Fitting a nanobody to the helix and strand of a DUF4177 protein

One phenylalanine on this target works in two ways: its backbone takes a hydrogen bond from a nanobody tyrosine, while the residue also rests against an isoleucine. It belongs to a bacterial DUF4177 domain-containing protein, and the binder is a 114-residue nanobody. All the structures and binding effects here are inferred by computation, not observed in a lab.

The target sequence, which may be a single domain of the protein: MSAEETEYRVVETSSVTEEELTRLLNEYAGRGGWTFDGFHFAMREGSHRPSMAFALFHRKLKSEEGGEMC

The starting nanobody: QVQLQESGGGLVQAGGSLRLSCAASGSIDSFIAAGWYRQAPGKQREFVAISVGGVRIYAGSVKGRFTISRDNAKNTVYLQMNSLEPEDTAVYYCNVLTSEGEYWGQGTQVTVSA

This is the structural model for those sequences.
């Protein structure tokens, strides 16, 4: 049995705020079959406040011939 | 400085319930994001649940069984875990983002026996 194909998506933002993180989640989570896998935060050297956030998503694709959009 | 204290873990039989708590101490305005991750032995840490503003998102494996909630007056985030399965066995970590930084709890063990 061939493995199911998994598509990954990483969405980044340099605005690590409640508003922006909420916007990312509302835009991507649960749409198009995307499953949210968590945030990863990065900090600039010498800072405790995250300067970047990475929202991680994946989805399972059925093995179908075609590859045409909509 | 923020410190997180997790509690509520332990041993439970399959089908049982546990409620995890993660209380933040120190000078805190409010959580920007609060969530839970878990790591089973020999596996990578995986996402469980997160609350950001009014949005709550769950990993597919726990959706419908786990509920995240917050009590902002107590600076505490909760994870209600129902219908537990042996595969939920892991160390559960609280993760909190505030205006001052990102914080992680030390982890609490949850063991689900068949």
């Amino acid at each position: 049995m061939s493995a199911e194909e998994t598509e990954y998506r990483v969405v980044e933002t340099s605005s690590v705020t409640e508003e922006e993180l909420t916007r990312l989640l509302n835009e991507y989570a649960g749409r198009g079959g995307w499953t949210f896998d968590g945030f990863h935060f990065a900090m600039r050297e010498g800072s405790h406040r995250p300067s970047m956030a990475f929202a991680l998503f994946h989805r399972k694709l059925k093995s179908e011939e075609g590859g045409e959009m909509c | 400085q923020v410190q997180l204290q997790e509690s509520g873990g332990g041993l439970v039989q399959a089908g049982g319930s546990l409620r995890l708590s993660c209380a933040a101490s120190g000078s805190i305005d409010s959580f920007i994001a609060a969530g839970w991750y878990r790591q089973a032995p020999g596996k990578q840490r995986e996402f469980v649940a997160i609350s950001v503003g009014g949005v709550r998102i769950y990993a597919g494996s726990v959706k419908g069984r786990f509920t995240i909630s917050r009590d902002n007056a107590k600076n505490t985030v909760y994870l209600q875990m129902n219908s537990l399965e042996p595969e939920d066995t892991a160390v559960y970590y609280c993760n909190v983002l505030t205006s001052e930084g990102e914080y992680w709890g030390q982890g609490t063990q949850v063991t689900v026996s068949a």

Numbering runs sequentially along each chain rather than following an antibody scheme. That phenylalanine is the target's Phe39, in a strand stretch that also holds Phe36 and Phe41. The nanobody's framework residues Tyr37 and Phe47 lie against this stretch. Its CDR1 and CDR2 loops meet the target helix carrying Glu18, Thr22 and Leu25, and CDR3 reaches toward the target loop at His48, Arg49 and Pro50. Every swap below is in the nanobody, and each trial is compared with the baseline, the best design up to that point.

Is I57D+S99E+E100D an upgrade over the starting design? No, it's predicted to be a sideways move. In CDR2, Ile57 lies against the target's Leu25 and Phe36, and the shorter, charged Asp keeps only Phe36. In CDR3, Glu99 preserves the backbone hydrogen bond to the target's Arg49, which needs no particular side chain, and position 100 stays at the fringe. The baseline stands.

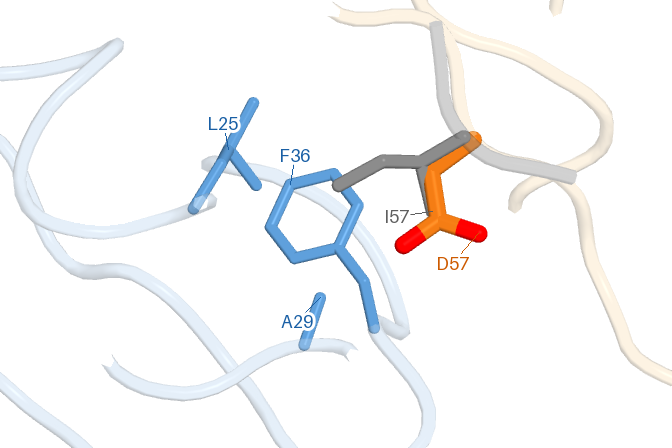
I57D beside the target's Leu25, Ala29 and Phe36, with the old side chain gray, the new one orange and target residues blue. Throughout, dashed lines are the polar contacts of just the one model drawn; the description keeps to bonds found in a majority of the models.

Would I32G+N95M+L97F hurt the binder's grip? Yes, it's predicted to weaken binding sharply, and no reliable complex emerges. Glycine removes the CDR1 side chain that meets the target's Thr17 and Glu18. In CDR3, Phe puts a rigid ring where Leu97 fits against the target's Phe41 and Pro50, and Met lengthens a residue that only grazes Phe41. Any of these could be responsible.

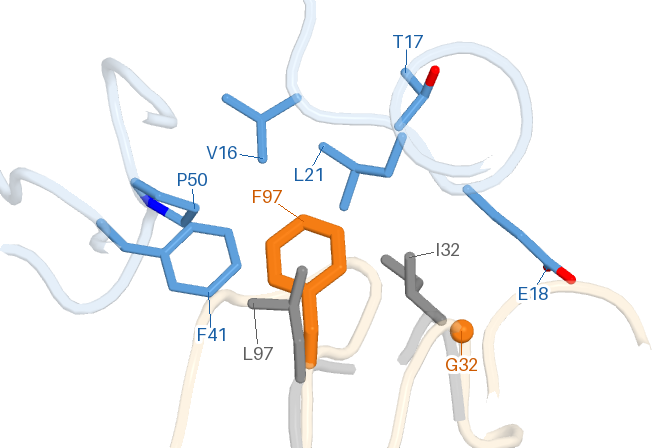
L97F and I32G, with target residues including Thr17, Glu18, Phe41 and Pro50.

Could G53L+L97A cost the binder some of its grip? Yes, the predicted grip loosens greatly, again without a trustworthy pose. Gly53 in CDR2 sits close enough to the helix for a backbone hydrogen bond to the target's Glu18, so a leucine may be awkward there. Meanwhile, Ala97 gives up most of the hydrocarbon that reached Phe41 and Pro50.

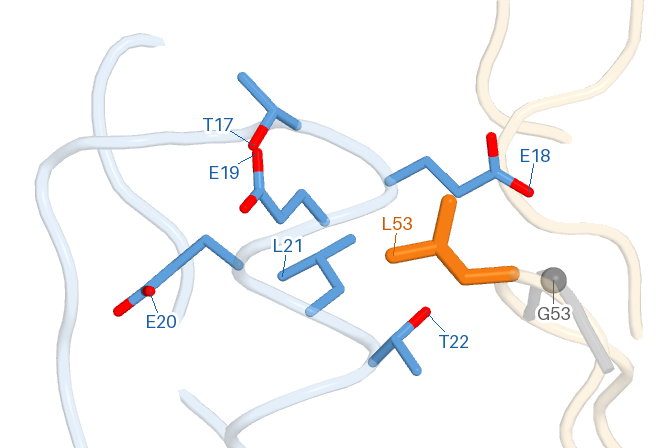
G53L overlaid on the baseline pose, by the target's Thr17 through Thr22.

Is I50S+V52P+S99T an upgrade for binding? No, the model calls it a downgrade. Ile50 in CDR2 covers the target's Phe36 and Phe39, which small, polar Ser hardly reaches. Pro52 trades the target's Thr22 for Phe39, the binder's Val55 comes off Leu25, and Thr99 loses the bond to Arg49. Glu102 gains the target's Met43, but that seems too little to make up for the lost packing.

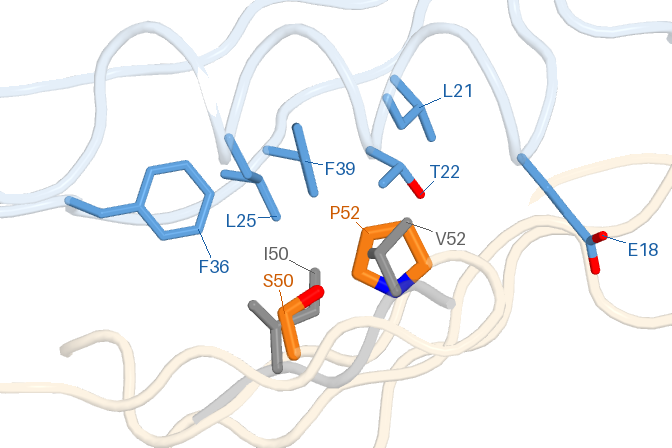
V52P and I50S near the target's Leu21, Thr22, Leu25, Phe36 and Phe39.

Would V55E+N95E+S99L hurt the binder's hold? Yes, it's expected to weaken binding. Position 55 in CDR2 leaves the target's Leu25 and hydrogen-bonds to Asn26 instead, perhaps a poor trade for a nonpolar contact. Glu95 brings a charge to the edge of the target's Phe39 and Phe41, which offer nothing to balance it. Leu99 keeps the backbone bond to Arg49.

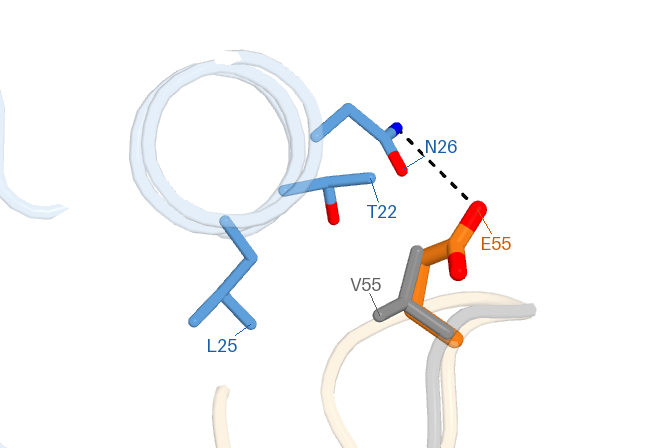
V55E alongside the target's Thr22, Leu25 and Asn26.

Could I32L+E102I cost the binder some grip? No, the predicted grip tightens a great deal. Glu102 in CDR3 touches only the target's Phe41, whereas Ile102 nestles among Phe41, Met43 and Pro50 and forms backbone hydrogen bonds with His48. The binder's Tyr103 also settles against His48. Leu97 lets go of Phe41 and Pro50, and Leu32 merely brushes Glu18. Replacing a charge with hydrocarbon on a greasy patch is a plausible explanation, though the swaps are not tested separately. Both carry forward into the new baseline.

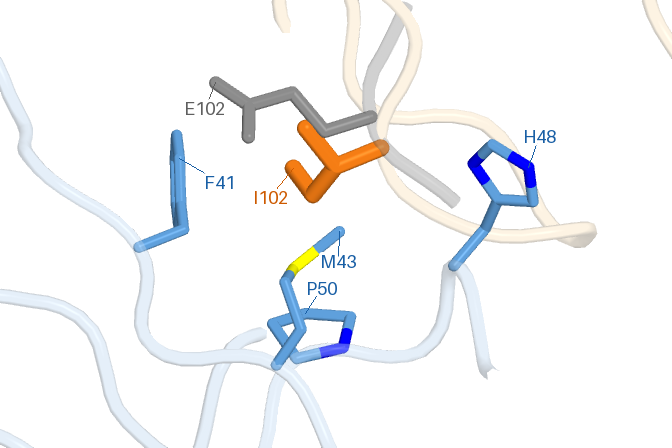
E102I among the target's Phe41, Met43, His48 and Pro50.

Is L32R+I57Q+Y103W an upgrade over this baseline? Yes, it's a predicted upgrade. Arg32 restores packing with the target's Glu18 and brings a complementary charge, although no salt bridge appears. The longer Gln57 keeps Leu25 and Phe36 and adds the target's Ala29, while Trp103 offers His48 a broader ring. The binder's Val52 shifts from Leu21 to Glu18.

All three swaps carry forward, sharing the credit. In this new baseline, Leu97 rests on the target's Thr17, and Gly53 only skims the helix.

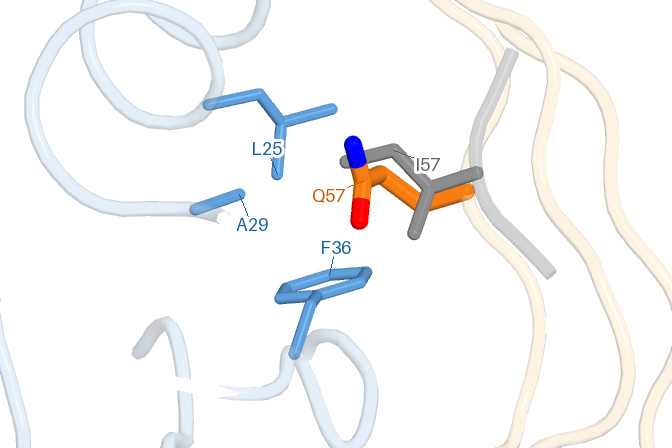
I57Q next to the target's Leu25, Ala29 and Phe36.

Would G53K+I102R hurt the binder's grip? Yes, modelled binding is far weaker, with no dependable placement on the target. Arg102 puts a long, charged side chain where Ile sits among the nonpolar Phe41, Met43 and Pro50. Lys53 adds bulk right beside the helix, and any attraction to Glu18 is apparently not enough to rescue the pair.

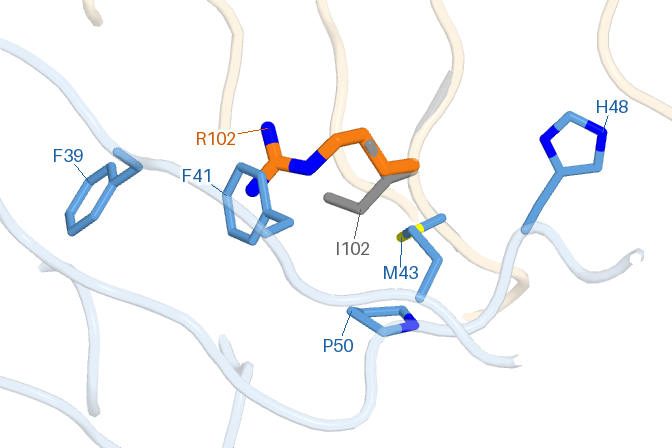
I102R overlaid on the baseline pose, with the target's Phe39, Phe41, Met43, His48 and Pro50.

Could V55I+L97N+G101Q cost the binder some of its hold? Yes, the computed grip loosens severely and the pose becomes uncertain. Ile55 is a modest enlargement beside the target's Leu25, and Asn97 makes the partner of Thr17 polar. Gln101 replaces a glycine next to Ile102, possibly denying CDR3 the flexibility it needs at the His48 loop. Without a firm structure, that remains a guess.

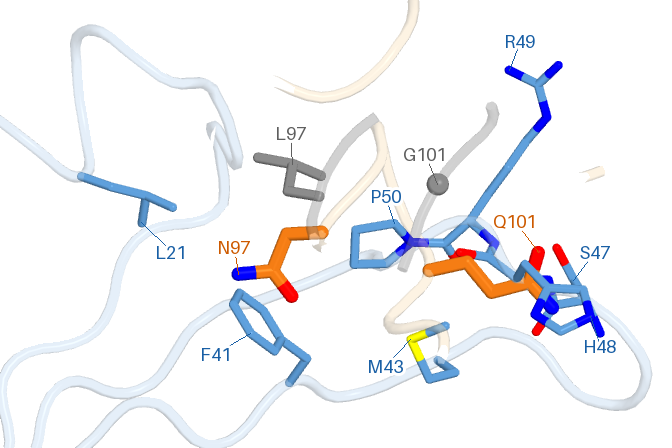
L97N and G101Q overlaid on the baseline pose, near the target's Leu21, Phe41, Met43 and Ser47 through Pro50.

Is V52Y+E100T an upgrade over the baseline? No, it's a steep predicted downgrade, with no convincing bound arrangement. Val52 fits against the target's Glu18, Thr22 and Leu25, where a tyrosine ring may simply be too big. Glu100 makes only glancing contact with His48 and Arg49, though Thr also removes a negative charge near that arginine.

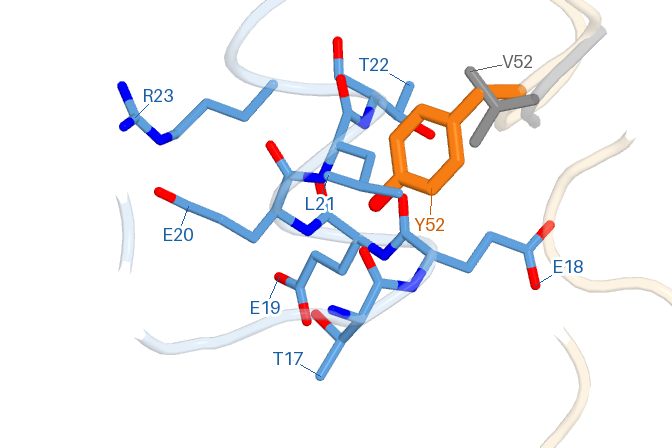
V52Y overlaid on the baseline pose, against the target's Thr17 through Arg23.

Would V52L+G53A+L97W hurt binding? Yes, it's predicted to weaken it substantially. Leu52 adds the target's Leu21 and Phe39, and Ala53 meets Glu18 and Thr22, with a backbone bond to Glu18. Trp97 moves from Thr17 to Leu21, while the binder's Arg32 loses Glu18. The contacts alone don't explain so large a drop, but three enlarged side chains could crowd the helix.

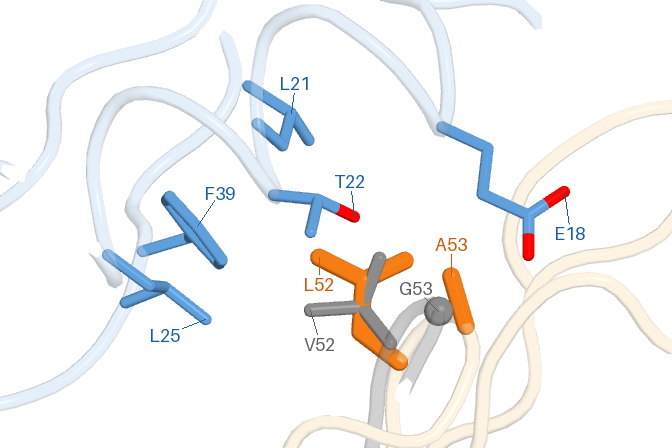
V52L and G53A by the target's Glu18, Leu21, Thr22, Leu25 and Phe39.

Could R32I+I102E cost the binder some grip? Yes, the predicted grip loosens dramatically. Both positions return to their starting residues. Glu102 keeps Phe41 but loses Met43, Pro50 and the bonds to His48. The binder's Trp103 also leaves His48, and Tyr37 leaves the target's Gly38. Several original contacts return, including Ile32 on Thr17 and Leu97 on Phe41, without compensating. This strengthens the case for Ile102, although position 32 again changes alongside it.

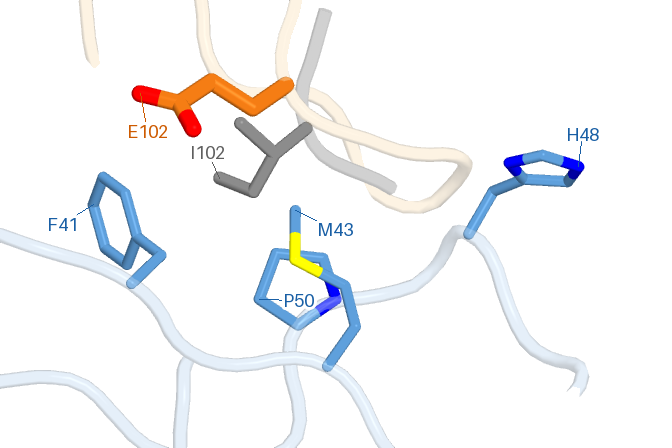
I102E with the target's Phe41, Met43, His48 and Pro50.

Is I50V+G53L+V55T an upgrade for binding? No, it's computed to be a major downgrade. Val50 still meets the target's Phe36 and Phe39, Leu53 lies against Glu18 and Thr22, and Thr55 keeps Leu25 while hydrogen-bonding to Asn26. Nothing in those contacts accounts for the loss. Thinner coverage of the phenylalanines or strain at the former glycine might contribute.

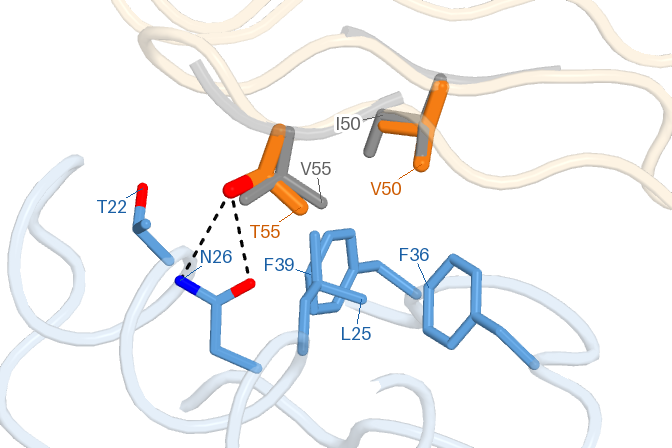
I50V and V55T near the target's Thr22, Leu25, Asn26, Phe36 and Phe39.

Would Y58W+L97Y+I102H hurt the binder's hold? Yes, binding is expected to be much weaker. Trp58 in CDR2 stays marginal to the target's Phe36. Tyr97 leaves Thr17 for Val16, Leu21 and Pro50, bonding to the Val16 backbone, and the binder's Val52 shifts from Glu18 to Leu21. His102 keeps every contact Ile makes, so the cause is unclear. A polar ring may suit that patch less well, or Tyr97 may be too bulky.

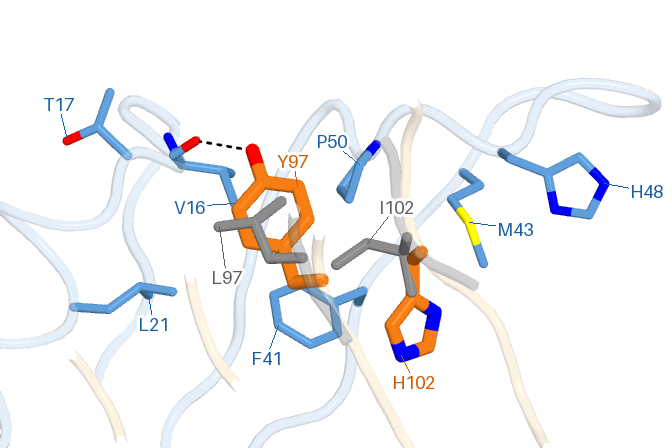
I102H and L97Y, with target residues including Val16, Leu21, Phe41, Met43 and Pro50.

Could R32N+L97W cost the binder some of its grip? Yes, the modelled grip loosens considerably. Asn32 and the Gly53 backbone both hydrogen-bond to the target's Glu18, and Trp97 reaches Leu21, Phe39 and Phe41. Elsewhere, though, Tyr37 loses the target's Gly38, Gln57 loses Leu25 and Ile102 loses Met43. Those scattered losses suggest that the large indole ring unsettles the wider fit.

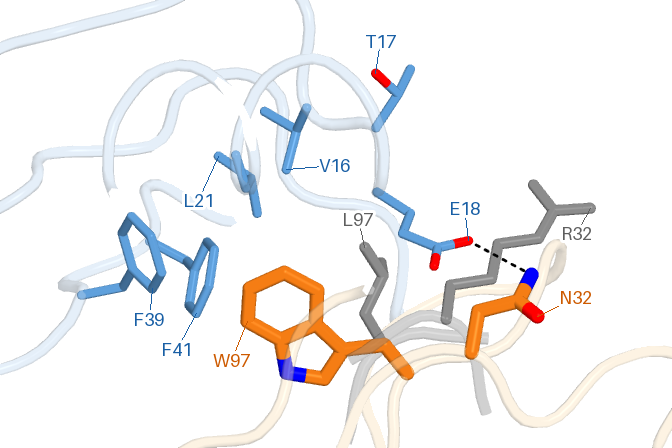
L97W and R32N near the target's Thr17, Glu18, Leu21, Phe39 and Phe41.

Is L97P+G101V+I102N an upgrade over the baseline? No, it's a heavy predicted downgrade, and the model finds no credible pose. Proline at 97 and valine at 101 both restrict the CDR3 backbone, while Asn102 offers a polar amide to the target's Phe41, Met43 and Pro50. Loop shape and nonpolar packing may suffer together.

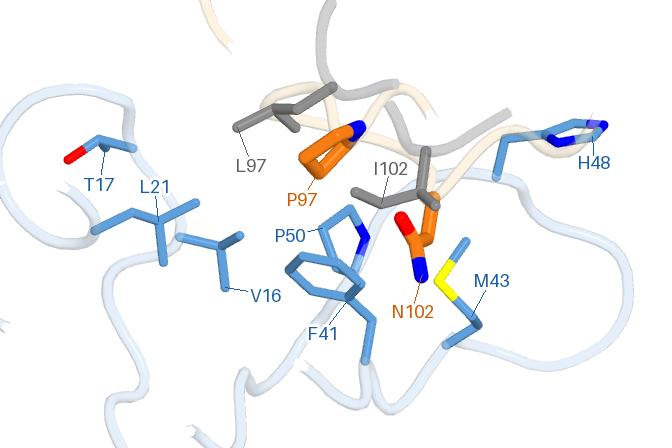
I102N and L97P overlaid on the baseline pose, with target residues including Thr17, Phe41, Met43 and Pro50.

Would R32H+G53A hurt the binder's grip? No, predicted binding holds about steady. His32 still lies against the target's Glu18, and the methyl of Ala53 joins it there, while Val52 loses Glu18 and Gln57 loses Leu25. Arginine and glycine therefore seem replaceable here, at least by this pair. The baseline stays as it is.

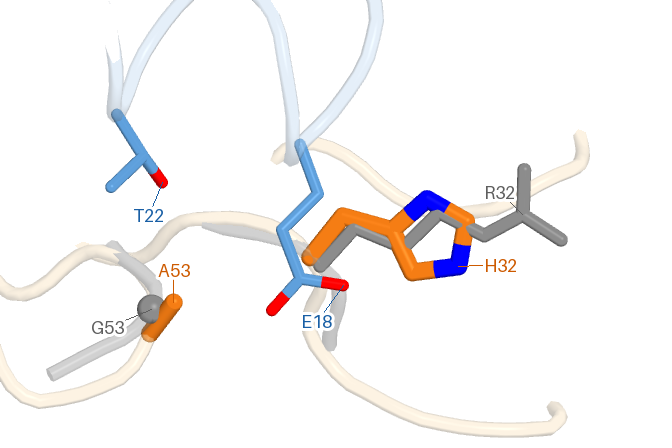
G53A and R32H beside the target's Glu18 and Thr22.

The best design overall is the start plus I32R+I57Q+E102I+Y103W. It is predicted to bind far better than the starting nanobody, with a confidently modelled interface.

Its sequence: QVQLQESGGGLVQAGGSLRLSCAASGSIDSFRAAGWYRQAPGKQREFVAISVGGVRQYAGSVKGRFTISRDNAKNTVYLQMNSLEPEDTAVYYCNVLTSEGIWWGQGTQVTVSA

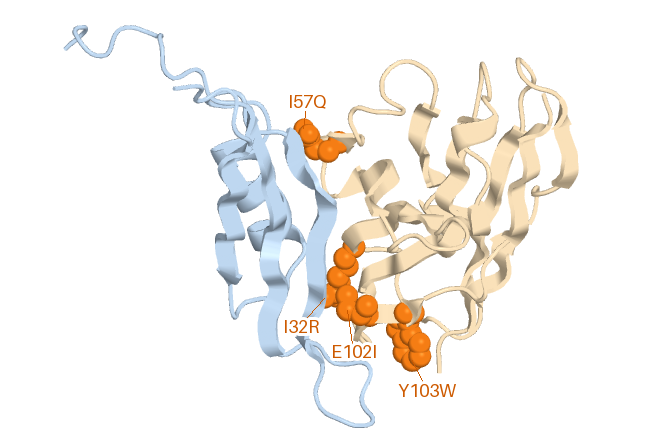
The whole final complex, with the target pale blue, the binder pale orange and the side chains that differ from the start as orange spheres.

So what does this target want from a binder? The predictions most clearly favor a branched, nonpolar side chain at binder position 102, where Ile meets the target's Phe41, Met43 and Pro50 and bonds through its backbone to His48. An aromatic residue at 103 rests on that histidine. Along the strand, the favored design keeps framework Tyr37 bonded to the Phe39 backbone and Phe47 across Phe36, Asp37 and Gly38, though neither is varied here. Ile50 supplies nonpolar cover for Phe36 and Phe39.

Against the target's helix, the predictions favor compact side chains: Val at 52 and 55, and Gly or perhaps Ala at 53. Arg or His at 32 suits Glu18, and Gln57 has the reach to span Leu25, Ala29 and Phe36.

They argue against charged or polar residues at 102, bulk at 52 or 53, and replacing Leu97 or Gly101, with the caution that all these swaps come in combinations. Extra contacts and hydrogen bonds are no guarantee, since several variants gain them and still fall well behind in predicted binding.